Target, a VapC-family toxin of a type II toxin-antitoxin system from *Phascolarctobacterium* (possibly one domain of it): MDNKEKQLRSVFLDTNIWIELLALRTPREEHEKKQSAQASALLKSLLSDKRRICSCYEQLIEIVNAIQKVKQKAFSKKQKEAGKKGIGSVKEYRRYPEFSATAAVCKMAIEDIKHMADVEQHADVPIEQILDNLHLIDINDYIYYNYCKKNNLEMYTFDKELKELDKFTVVTLLS
Starting binder, a nanobody: EVQLVESGGGVVQPGGSLRLSCVASRISDFLGYTAWYRQTPGNQRDWLATIFVQDVTAYADSVKGRFTVSRDNAKNTVYLQMNSLRPEDTALYYCRDAPDSYWGQGTLVTVSS

Computed backbone of the complex, before any changes:
């Protein structure tokens, strides 16, 4: 394996890195603040080196779902503080007019990712392969790992367990 | 819920400079990230620049090297410094603070000889 070729790979950022960069929630705990700083330092390095950032529709869907969950939980807390019944699901939240603002946030987050990354429509990871590996790894992590392996991408993540499973020099751990 | 107000637009000759300001209408402890866009009549808004958390910056190729985005957290303000202005930079300029902001009325920049 040639060090020059490693330095030129396009990159894939795991979903938690995008969540930190898009400021979807304020980091409160020390580990959250550390991860926020690591995500920012990584982006600064990638932009300075003009590294190509890649994503896929599967990841965009995960980010949209994450935004909806974060906003539903925040709305539920606000309802309880106002003496009202909490909201237990995104399905329930959709019935409120406030959901329109959350839908707008999702659209803007996806637009912002597209300014920064080349987005592929499909990761093209076979479903049978995913199903055969459910006991080892989360579905999304499996999809992204194999997408990165197939396309010779460097995958950045906070996930130590994913790094331990990496036999093909795909994963770079932020720690 | 955060409302942003753009200012600093005006008329300038080609090669000139302007600094635009984007001020939050209410104070926030954390603004996440802020982006600048511009729009000419009959066209979609074009992304220009983003300043991310911890002042990491990114630029569209059309403005890279001429425009600089910066932030003053004490004043809750994001700036767009525009240098070497060209007639094609004439547009209505907008800022947006993600993820919870909306489009404001913008500030007009006219570059003409």

Every structure and every outcome described here was computed; nothing was measured, so each statement about binding is a prediction. Residues were numbered sequentially along each chain, not by an antibody scheme. "The parent sequence" means the best design so far, against which each variant was compared.

The modelled site lay mostly on target helices, with a short loop at Ala23 to Thr26. It offered greasy side chains (Leu21, Leu22, Leu24, Leu43, Val105, Met108, Met116), small ones (Ser36, Ala37, Ser40) and two charged ones, Lys71 and Asp112. In the starting model, binder CDR1 reached Leu22 and Asp112 through Tyr33. CDR2 covered Ala37, Ser40, Leu43, Lys44 and Met116 with Phe52, Gln54, Val56 and Ala58, while the backbone of Val53 hydrogen-bonded to Ser40. In CDR3, Arg96 formed a salt bridge with Asp112 and Asp100 formed one with Lys71. Framework residues Tyr37, Trp47 and Trp103 added contacts to His115 and Met108.

**Variant 1: Gln54His**

Gln54, in CDR2, rested against target Ala37 and Ser40. Changing it to histidine outperformed the parent sequence in silico, and His54 was carried forward. The new side chain kept both neighbors, added contact with Ser36 and hydrogen-bonded to Ser40. A likely reason is that histidine's ring offers both a flat surface and polar atoms to this small, polar patch.

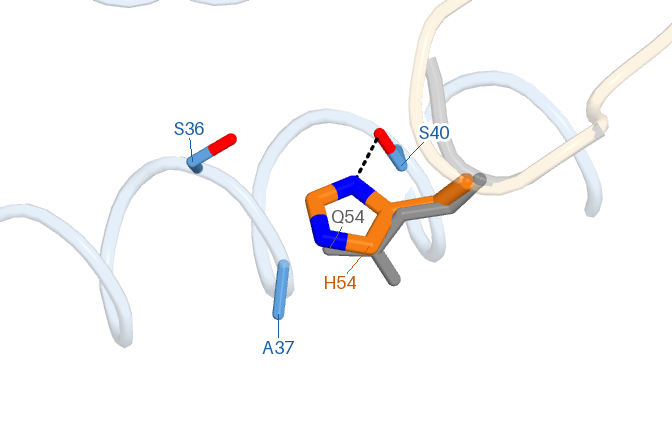
Close-up of Gln54His, with the old side chain in gray, the new one in orange, and target residues Ser36, Ala37 and Ser40 in blue. In every panel, a dashed line is a polar contact in that particular model; only those that persist from model to model count as bonds in the text.

**Variant 2: Phe52Tyr + Ala58Ser**

Both changes were in CDR2. Phe52 packed against target Leu43 and Met116, and Ala58 also lay on Met116. The pair underperformed in silico, so the parent sequence was kept. Tyr52 held its two contacts, but Ser58 left Met116 and only grazed Leu47. Added hydroxyl groups probably suited this greasy area poorly, though the pair does not show which change mattered.

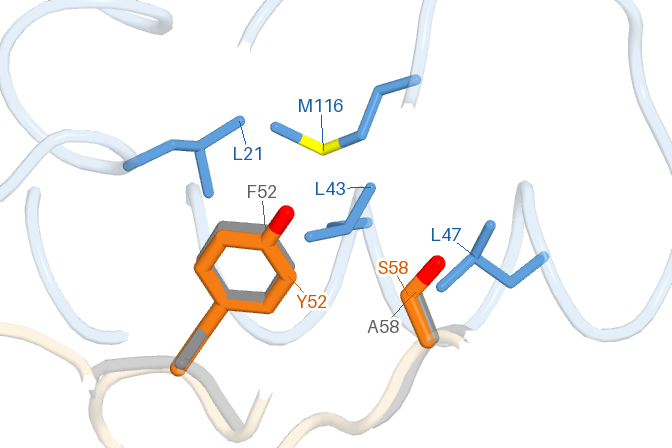
Close-up of Phe52Tyr and Ala58Ser, with target residues Leu21, Leu43, Leu47 and Met116.

**Variant 3: Tyr33Leu + Val53Pro**

Tyr33 packed on target Leu22 and Asp112 and hydrogen-bonded to Asp112; Val53 used its backbone to hydrogen-bond with Ser40. Together the changes outperformed the parent sequence in silico, and both were carried forward. Leu33 kept the packing without the hydrogen bond, and Pro53 kept the backbone bond. Nearby, Phe52 gained contact with Leu21, and the hydrogen bond of His54 moved from Ser40 to Ser36. Leucine's greasy side chain may have suited Leu22, but the two contributions cannot be separated.

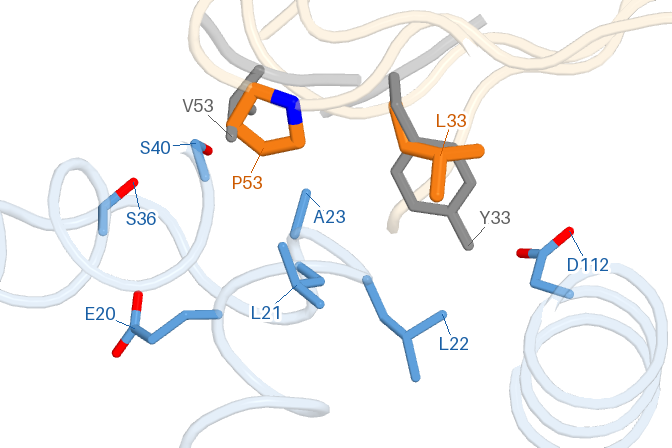
Close-up of Tyr33Leu and Val53Pro, with target residues Glu20, Leu21, Leu22, Ala23, Ser36, Ser40 and Asp112.

**Variant 4: Asp100Glu**

Asp100, in CDR3, formed a salt bridge with target Lys71. Replacing it with glutamate gave no real difference in silico, and the parent sequence, with Asp100, was retained. Glu100 formed the same salt bridge, which suggests that the negative charge mattered more than the side chain's length.

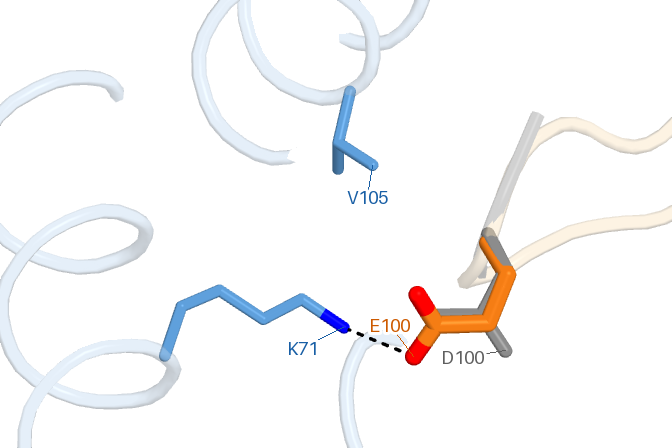
Close-up of Asp100Glu, with target residues Lys71 and Val105.

**Variant 5: Ala98Gly + Pro99Gln + Ser101Ala**

These three changes sat in CDR3. Ala98 made slight contact with target Leu22, Pro99 packed on Leu24, and Ser101 lay against Val105 and Met108. The trio outperformed the parent sequence in silico and was carried forward whole. Gln99 stayed on Leu24 and added a backbone hydrogen bond to Lys71; Ala101 kept both of its neighbors, and Gly98 lightly met Leu24 and Val105. In CDR2, Pro53 gained contact with Ala23. Alanine, being less polar than serine, may have been the better match for Val105 and Met108, but no single change can be credited.

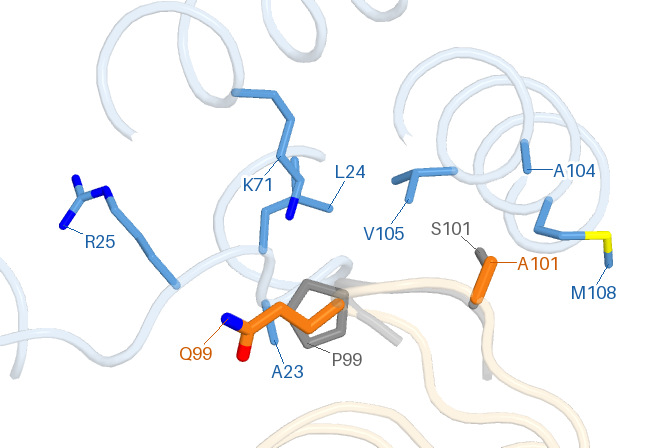
Close-up of Pro99Gln and Ser101Ala, with target residues Ala23, Leu24, Arg25, Lys71, Ala104, Val105 and Met108.

**Variant 6: Gly98Glu**

Gly98 touched target Leu24 and Val105 only lightly. Glutamate in its place underperformed the parent sequence in silico and was dropped. Glu98 packed on Ala109, but its negative charge came near that of Asp112. The bonds that Gln99 and Asp100 had made to Lys71 were both lost. Repulsion between like charges is a plausible cause, and here the change stood alone.

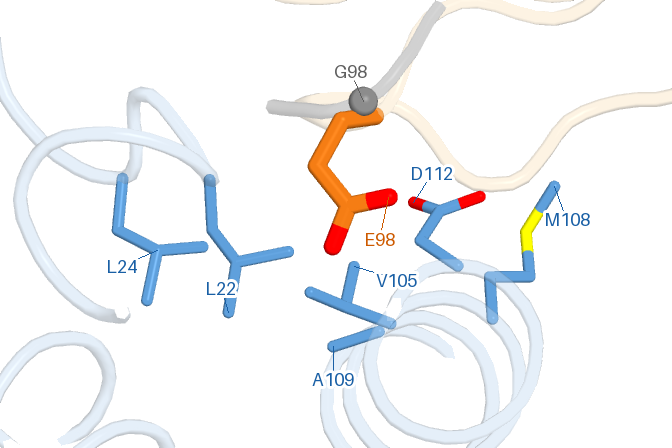
Close-up of Gly98Glu, with target residues Leu22, Leu24, Val105, Met108, Ala109 and Asp112.

**Variant 7: Asp29Ile + Gly32Ile + Asp100Glu**

In CDR1, Asp29 and Gly32 made only marginal contact with target Thr26 and Ala23, respectively, while Asp100 held its salt bridge with Lys71. In silico the variant performed on a par with the parent sequence, which was kept. Ile29 had no lasting contact, Ile32 still brushed Ala23, and Glu100 preserved the salt bridge. The CDR1 positions probably lay too far out for their chemistry to count for much.

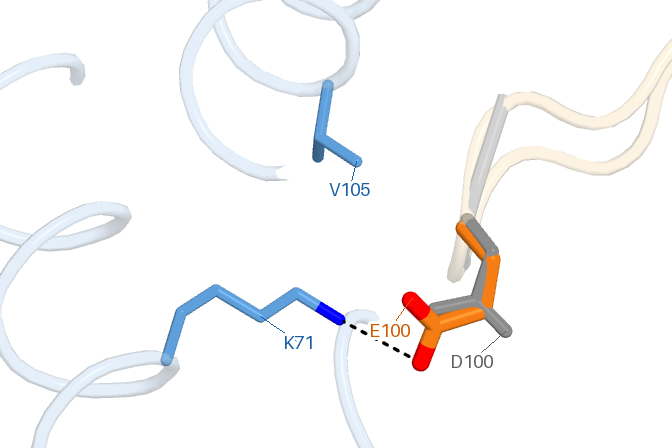
Close-up of Asp100Glu, from the variant that also carried Asp29Ile and Gly32Ile, with target residues Lys71 and Val105.

**Variant 8: Ser28Thr + Phe30Lys + Asp100Glu**

Neither Ser28 nor Phe30, both in CDR1, had a stable target contact; Asp100 again paired with Lys71. The outcome in silico was indistinguishable from that of the parent sequence, so none of the changes was adopted. Thr28 remained free of the target, Lys30 came only marginally near Thr26, and Glu100 kept the salt bridge. With so little contact before or after, a neutral result is unsurprising.

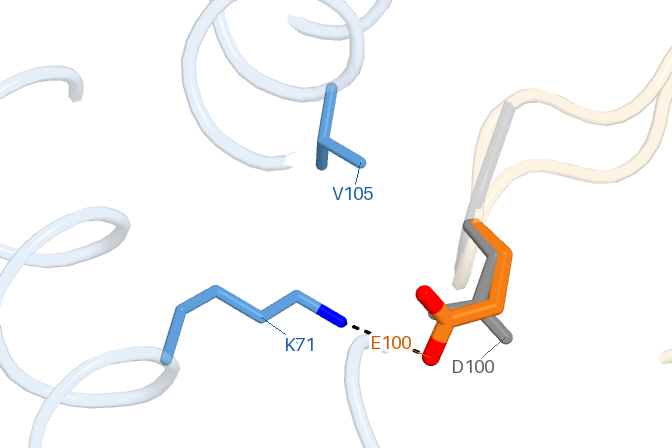
Close-up of Asp100Glu, from the variant that also carried Ser28Thr and Phe30Lys, with target residues Lys71 and Val105.

**Variant 9: Phe52Val + His54Trp + Gly98Ala**

Phe52 packed on target Leu21, Leu43 and Met116. His54 hydrogen-bonded to Ser36 and lay on Ala37 and Ser40, while Gly98 had only light contacts. This combination underperformed the parent sequence by a wide margin in silico and was rejected. Val52 reached only Leu43. Trp54 reproduced the contacts of His54, and Ala98 packed on Leu22. Elsewhere, Ala58 lost Met116, Arg96 lost its salt bridge with Asp112, and Gln99 lost its backbone bond to Lys71. Valine's smaller side chain probably covered less of the greasy patch, but the three changes were not separated.

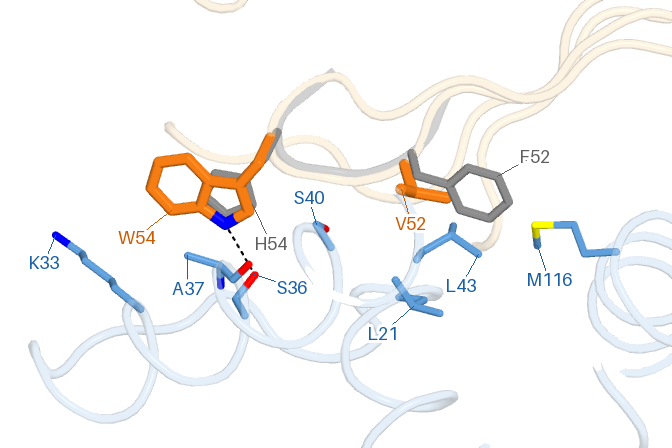
Close-up of His54Trp and Phe52Val, with target residues Leu21, Lys33, Ser36, Ala37, Ser40, Leu43 and Met116.

**Variant 10: Phe52Ala + His54Arg + Arg96Gln**

The changes replaced Phe52 on its greasy patch, His54 beside target Ser36, Ala37 and Ser40, and Arg96, which packed on Met108 and paired with Asp112. In silico the variant fell far short of the parent sequence, which stood. The model did not place the new side chains reliably enough for contacts to be read, so the cause stays open. Losing an aromatic ring and a positive charge together may have contributed.

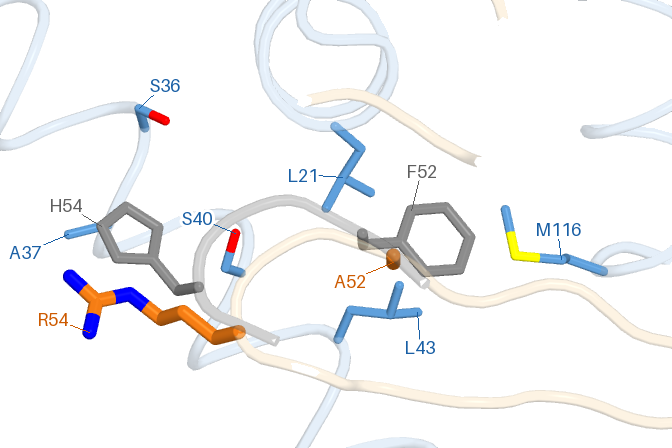
Close-up of His54Arg and Phe52Ala, with target residues Leu21, Ser36, Ala37, Ser40, Leu43 and Met116.

**Variant 11: Phe52Leu + Arg96Met**

Phe52 covered target Leu21, Leu43 and Met116; Arg96 packed on Met108 and formed the salt bridge with Asp112. Changing both underperformed the parent sequence heavily in silico, and neither was kept. Leu52 retained only Met116. Met96 packed on Ala104 and Met108 but, being uncharged, could not replace the salt bridge. New hydrogen bonds from Tyr37 to Glu111 and from Thr50 to Asp112 evidently did not compensate.

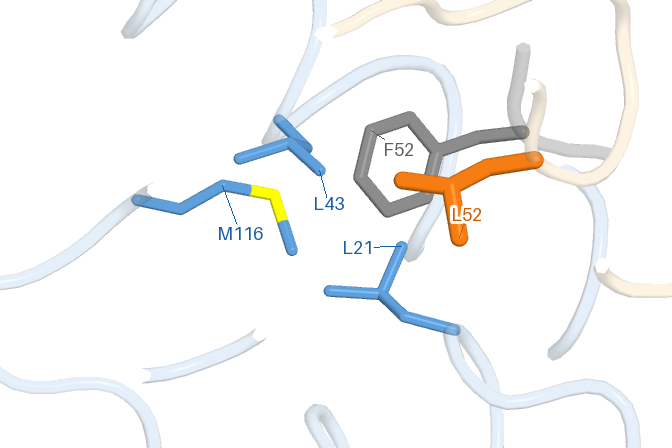
Close-up of Phe52Leu, with target residues Leu21, Leu43 and Met116.

**Variant 12: Ser28Asn + Leu33Phe + Arg96Pro**

Ser28 was clear of the target, Leu33 packed on target Leu22 and Asp112, and Arg96 contacted Met108 and paired with Asp112. The trio underperformed in silico, leaving the parent sequence in place. Asn28 still touched nothing, and Phe33 matched the contacts of Leu33. Pro96 kept Met108 but not the salt bridge, and Asp100 also lost its pairing with Lys71. The missing charge pairs are a reasonable explanation, though not an isolated one.

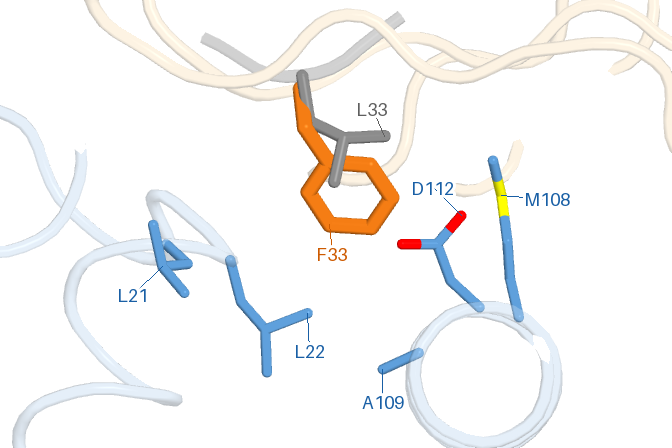
Close-up of Leu33Phe, with target residues Leu21, Leu22, Met108, Ala109 and Asp112.

**Variant 13: Asp100Glu**

This change was now tested by itself in the parent sequence carrying the variant 5 changes, where Asp100 still bridged to target Lys71. It performed equivalently in silico, and Asp100 was retained. Glu100 made the same salt bridge, consistent with either acid serving opposite a lysine.

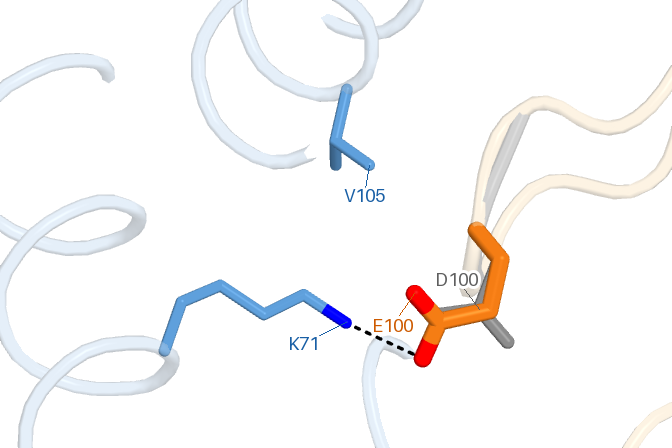
Close-up of Asp100Glu as a single change, with target residues Lys71 and Val105.

**Variant 14: Leu33Ala + Phe52Leu + Pro53Leu**

Leu33 packed on target Leu22 and Asp112, Phe52 on Leu21, Leu43 and Met116, and Pro53 on Leu21 and Ala23, with a backbone hydrogen bond to Ser40. The combination strongly underperformed the parent sequence in silico and was discarded. Ala33 only skimmed its former partners, Leu52 held Met116 alone, and Leu53 kept Ala23 and the backbone bond. His54 also lost its hydrogen bond to Ser36. Smaller side chains at 33 and 52 probably left greasy surface uncovered.

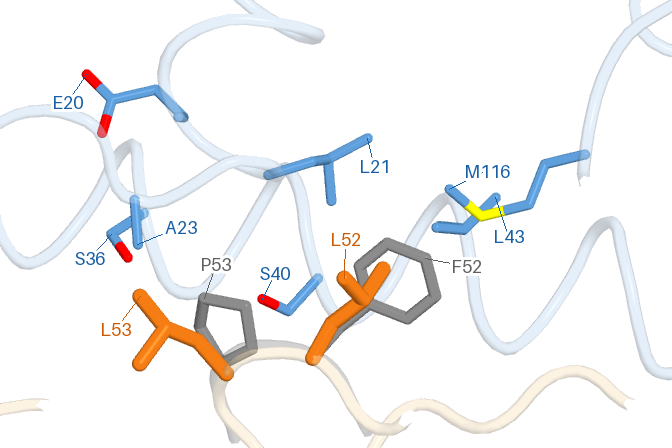
Close-up of Pro53Leu and Phe52Leu, with target residues Glu20, Leu21, Ala23, Ser36, Ser40, Leu43 and Met116.

**Variant 15: Leu33Gly + Pro53Asp + Asp100Asn**

The residues replaced were Leu33 on target Leu22 and Asp112, Pro53 on Leu21 and Ala23, and Asp100 in its salt bridge with Lys71. The variant underperformed the parent sequence in silico and was not adopted. Gly33 barely met Asp112, Asp53 kept only the backbone bond to Ser40, and Asn100 merely brushed Val105. Asparagine carries no charge to pair with Lys71, one likely part of a shared loss.

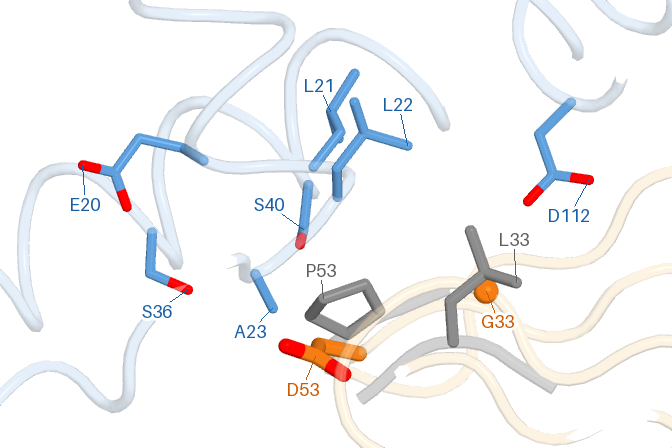
Close-up of Pro53Asp and Leu33Gly, with target residues Glu20, Leu21, Leu22, Ala23, Ser36, Ser40 and Asp112.

**Variant 16: Leu31Asn**

Leu31, in CDR1, had no stable contact with the target. Its change to asparagine left performance essentially level in silico, and the parent sequence was kept. Asn31 made no lasting contact either, so swapping a greasy residue for a polar one probably had little to act on.

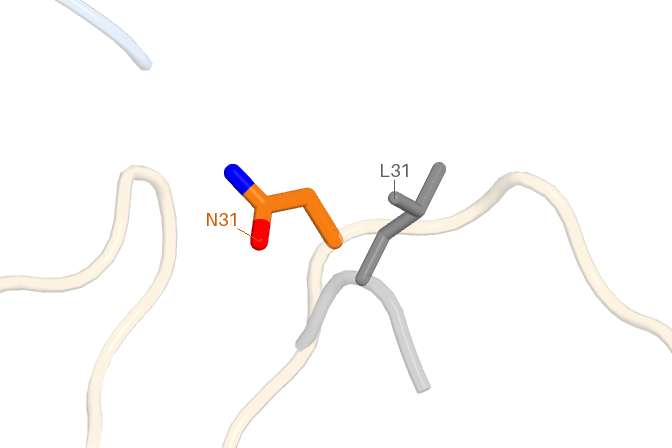
Close-up of Leu31Asn, with no target residue near enough to be drawn.

**Variant 17: Leu33Pro + Val56Thr + Ala101Ile**

Leu33 lay on target Leu22 and Asp112, Val56 on Ser40, Leu43 and Lys44, and Ala101 on Val105 and Met108. Together the changes underperformed the parent sequence by a large margin in silico, and none was kept. Pro33 lost Asp112, yet Thr56 gained hydrogen bonds to Ser40 while still packing on Leu43 and Lys44, and Ile101 added Ala104. Pro53 lost Ala23 and Gln99 lost Leu24, but the contacts do not fully explain so large a drop.

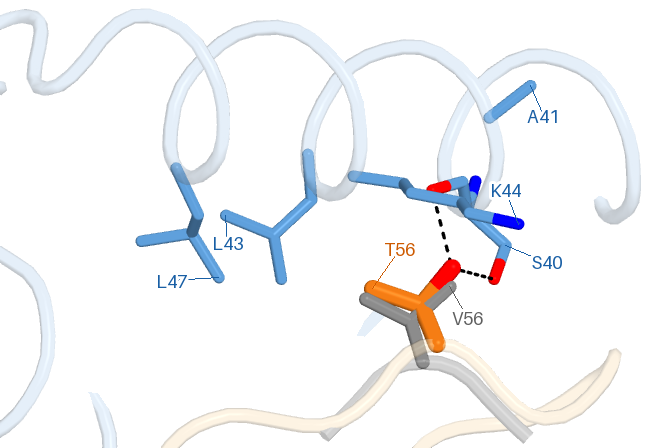
Close-up of Val56Thr, with target residues Ser40, Ala41, Leu43, Lys44 and Leu47.

**The best design**

The best design was the parent sequence as it stood after variant 5. It carried Tyr33Leu, Val53Pro, Gln54His, Ala98Gly, Pro99Gln and Ser101Ala, and it outperformed the starting binder by a wide margin in silico.

Final binder: EVQLVESGGGVVQPGGSLRLSCVASRISDFLGLTAWYRQTPGNQRDWLATIFPHDVTAYADSVKGRFTVSRDNAKNTVYLQMNSLRPEDTALYYCRDGQDAYWGQGTLVTVSS

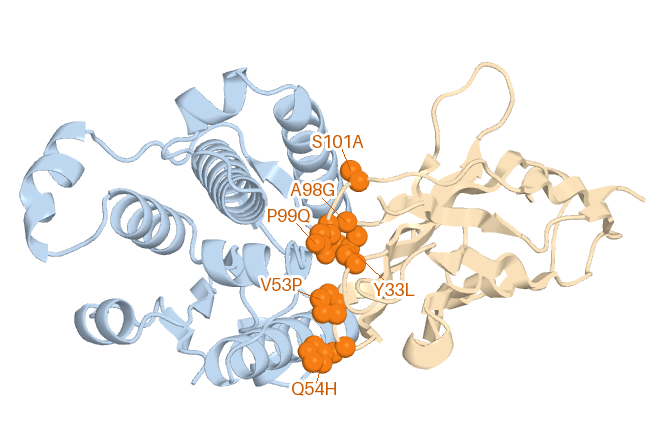
The whole final complex, with the target in pale blue, the binder in pale orange, and side chains that differ from the start shown as orange spheres.

**What this target wants from a binder**

The predictions favored a greasy CDR2 flanked by charge pairs. At position 52, phenylalanine spanned target Leu21, Leu43 and Met116; variants with tyrosine, valine, alanine or leucine there all did worse, though always alongside other changes. Leucine at 33 suited Leu22, while variants with alanine, glycine, proline or phenylalanine fell behind, again in combinations. Small, greasy Ala58 and Val56 also looked worth keeping, on thinner evidence.

Histidine at 54 was the clearest single gain, beside Ser36, Ala37 and Ser40. Proline at 53 arrived with Leu33, so its own share is unknown.

Charge needed to match the target. An acid at 100, aspartate or glutamate, served equally well opposite Lys71. Arginine at 96 paired with Asp112, and every variant that replaced it did worse, though never as a lone change. A negative charge at 98, near Asp112, is best avoided; glycine was part of the best design. Gln99 and Ala101 came with that glycine and are best treated as a set.

Positions 28 to 32 in CDR1 scarcely met the target. The changes tried at 29, 30, 31 and 32 were neutral, so effort is better spent on CDR2, CDR3 and position 33.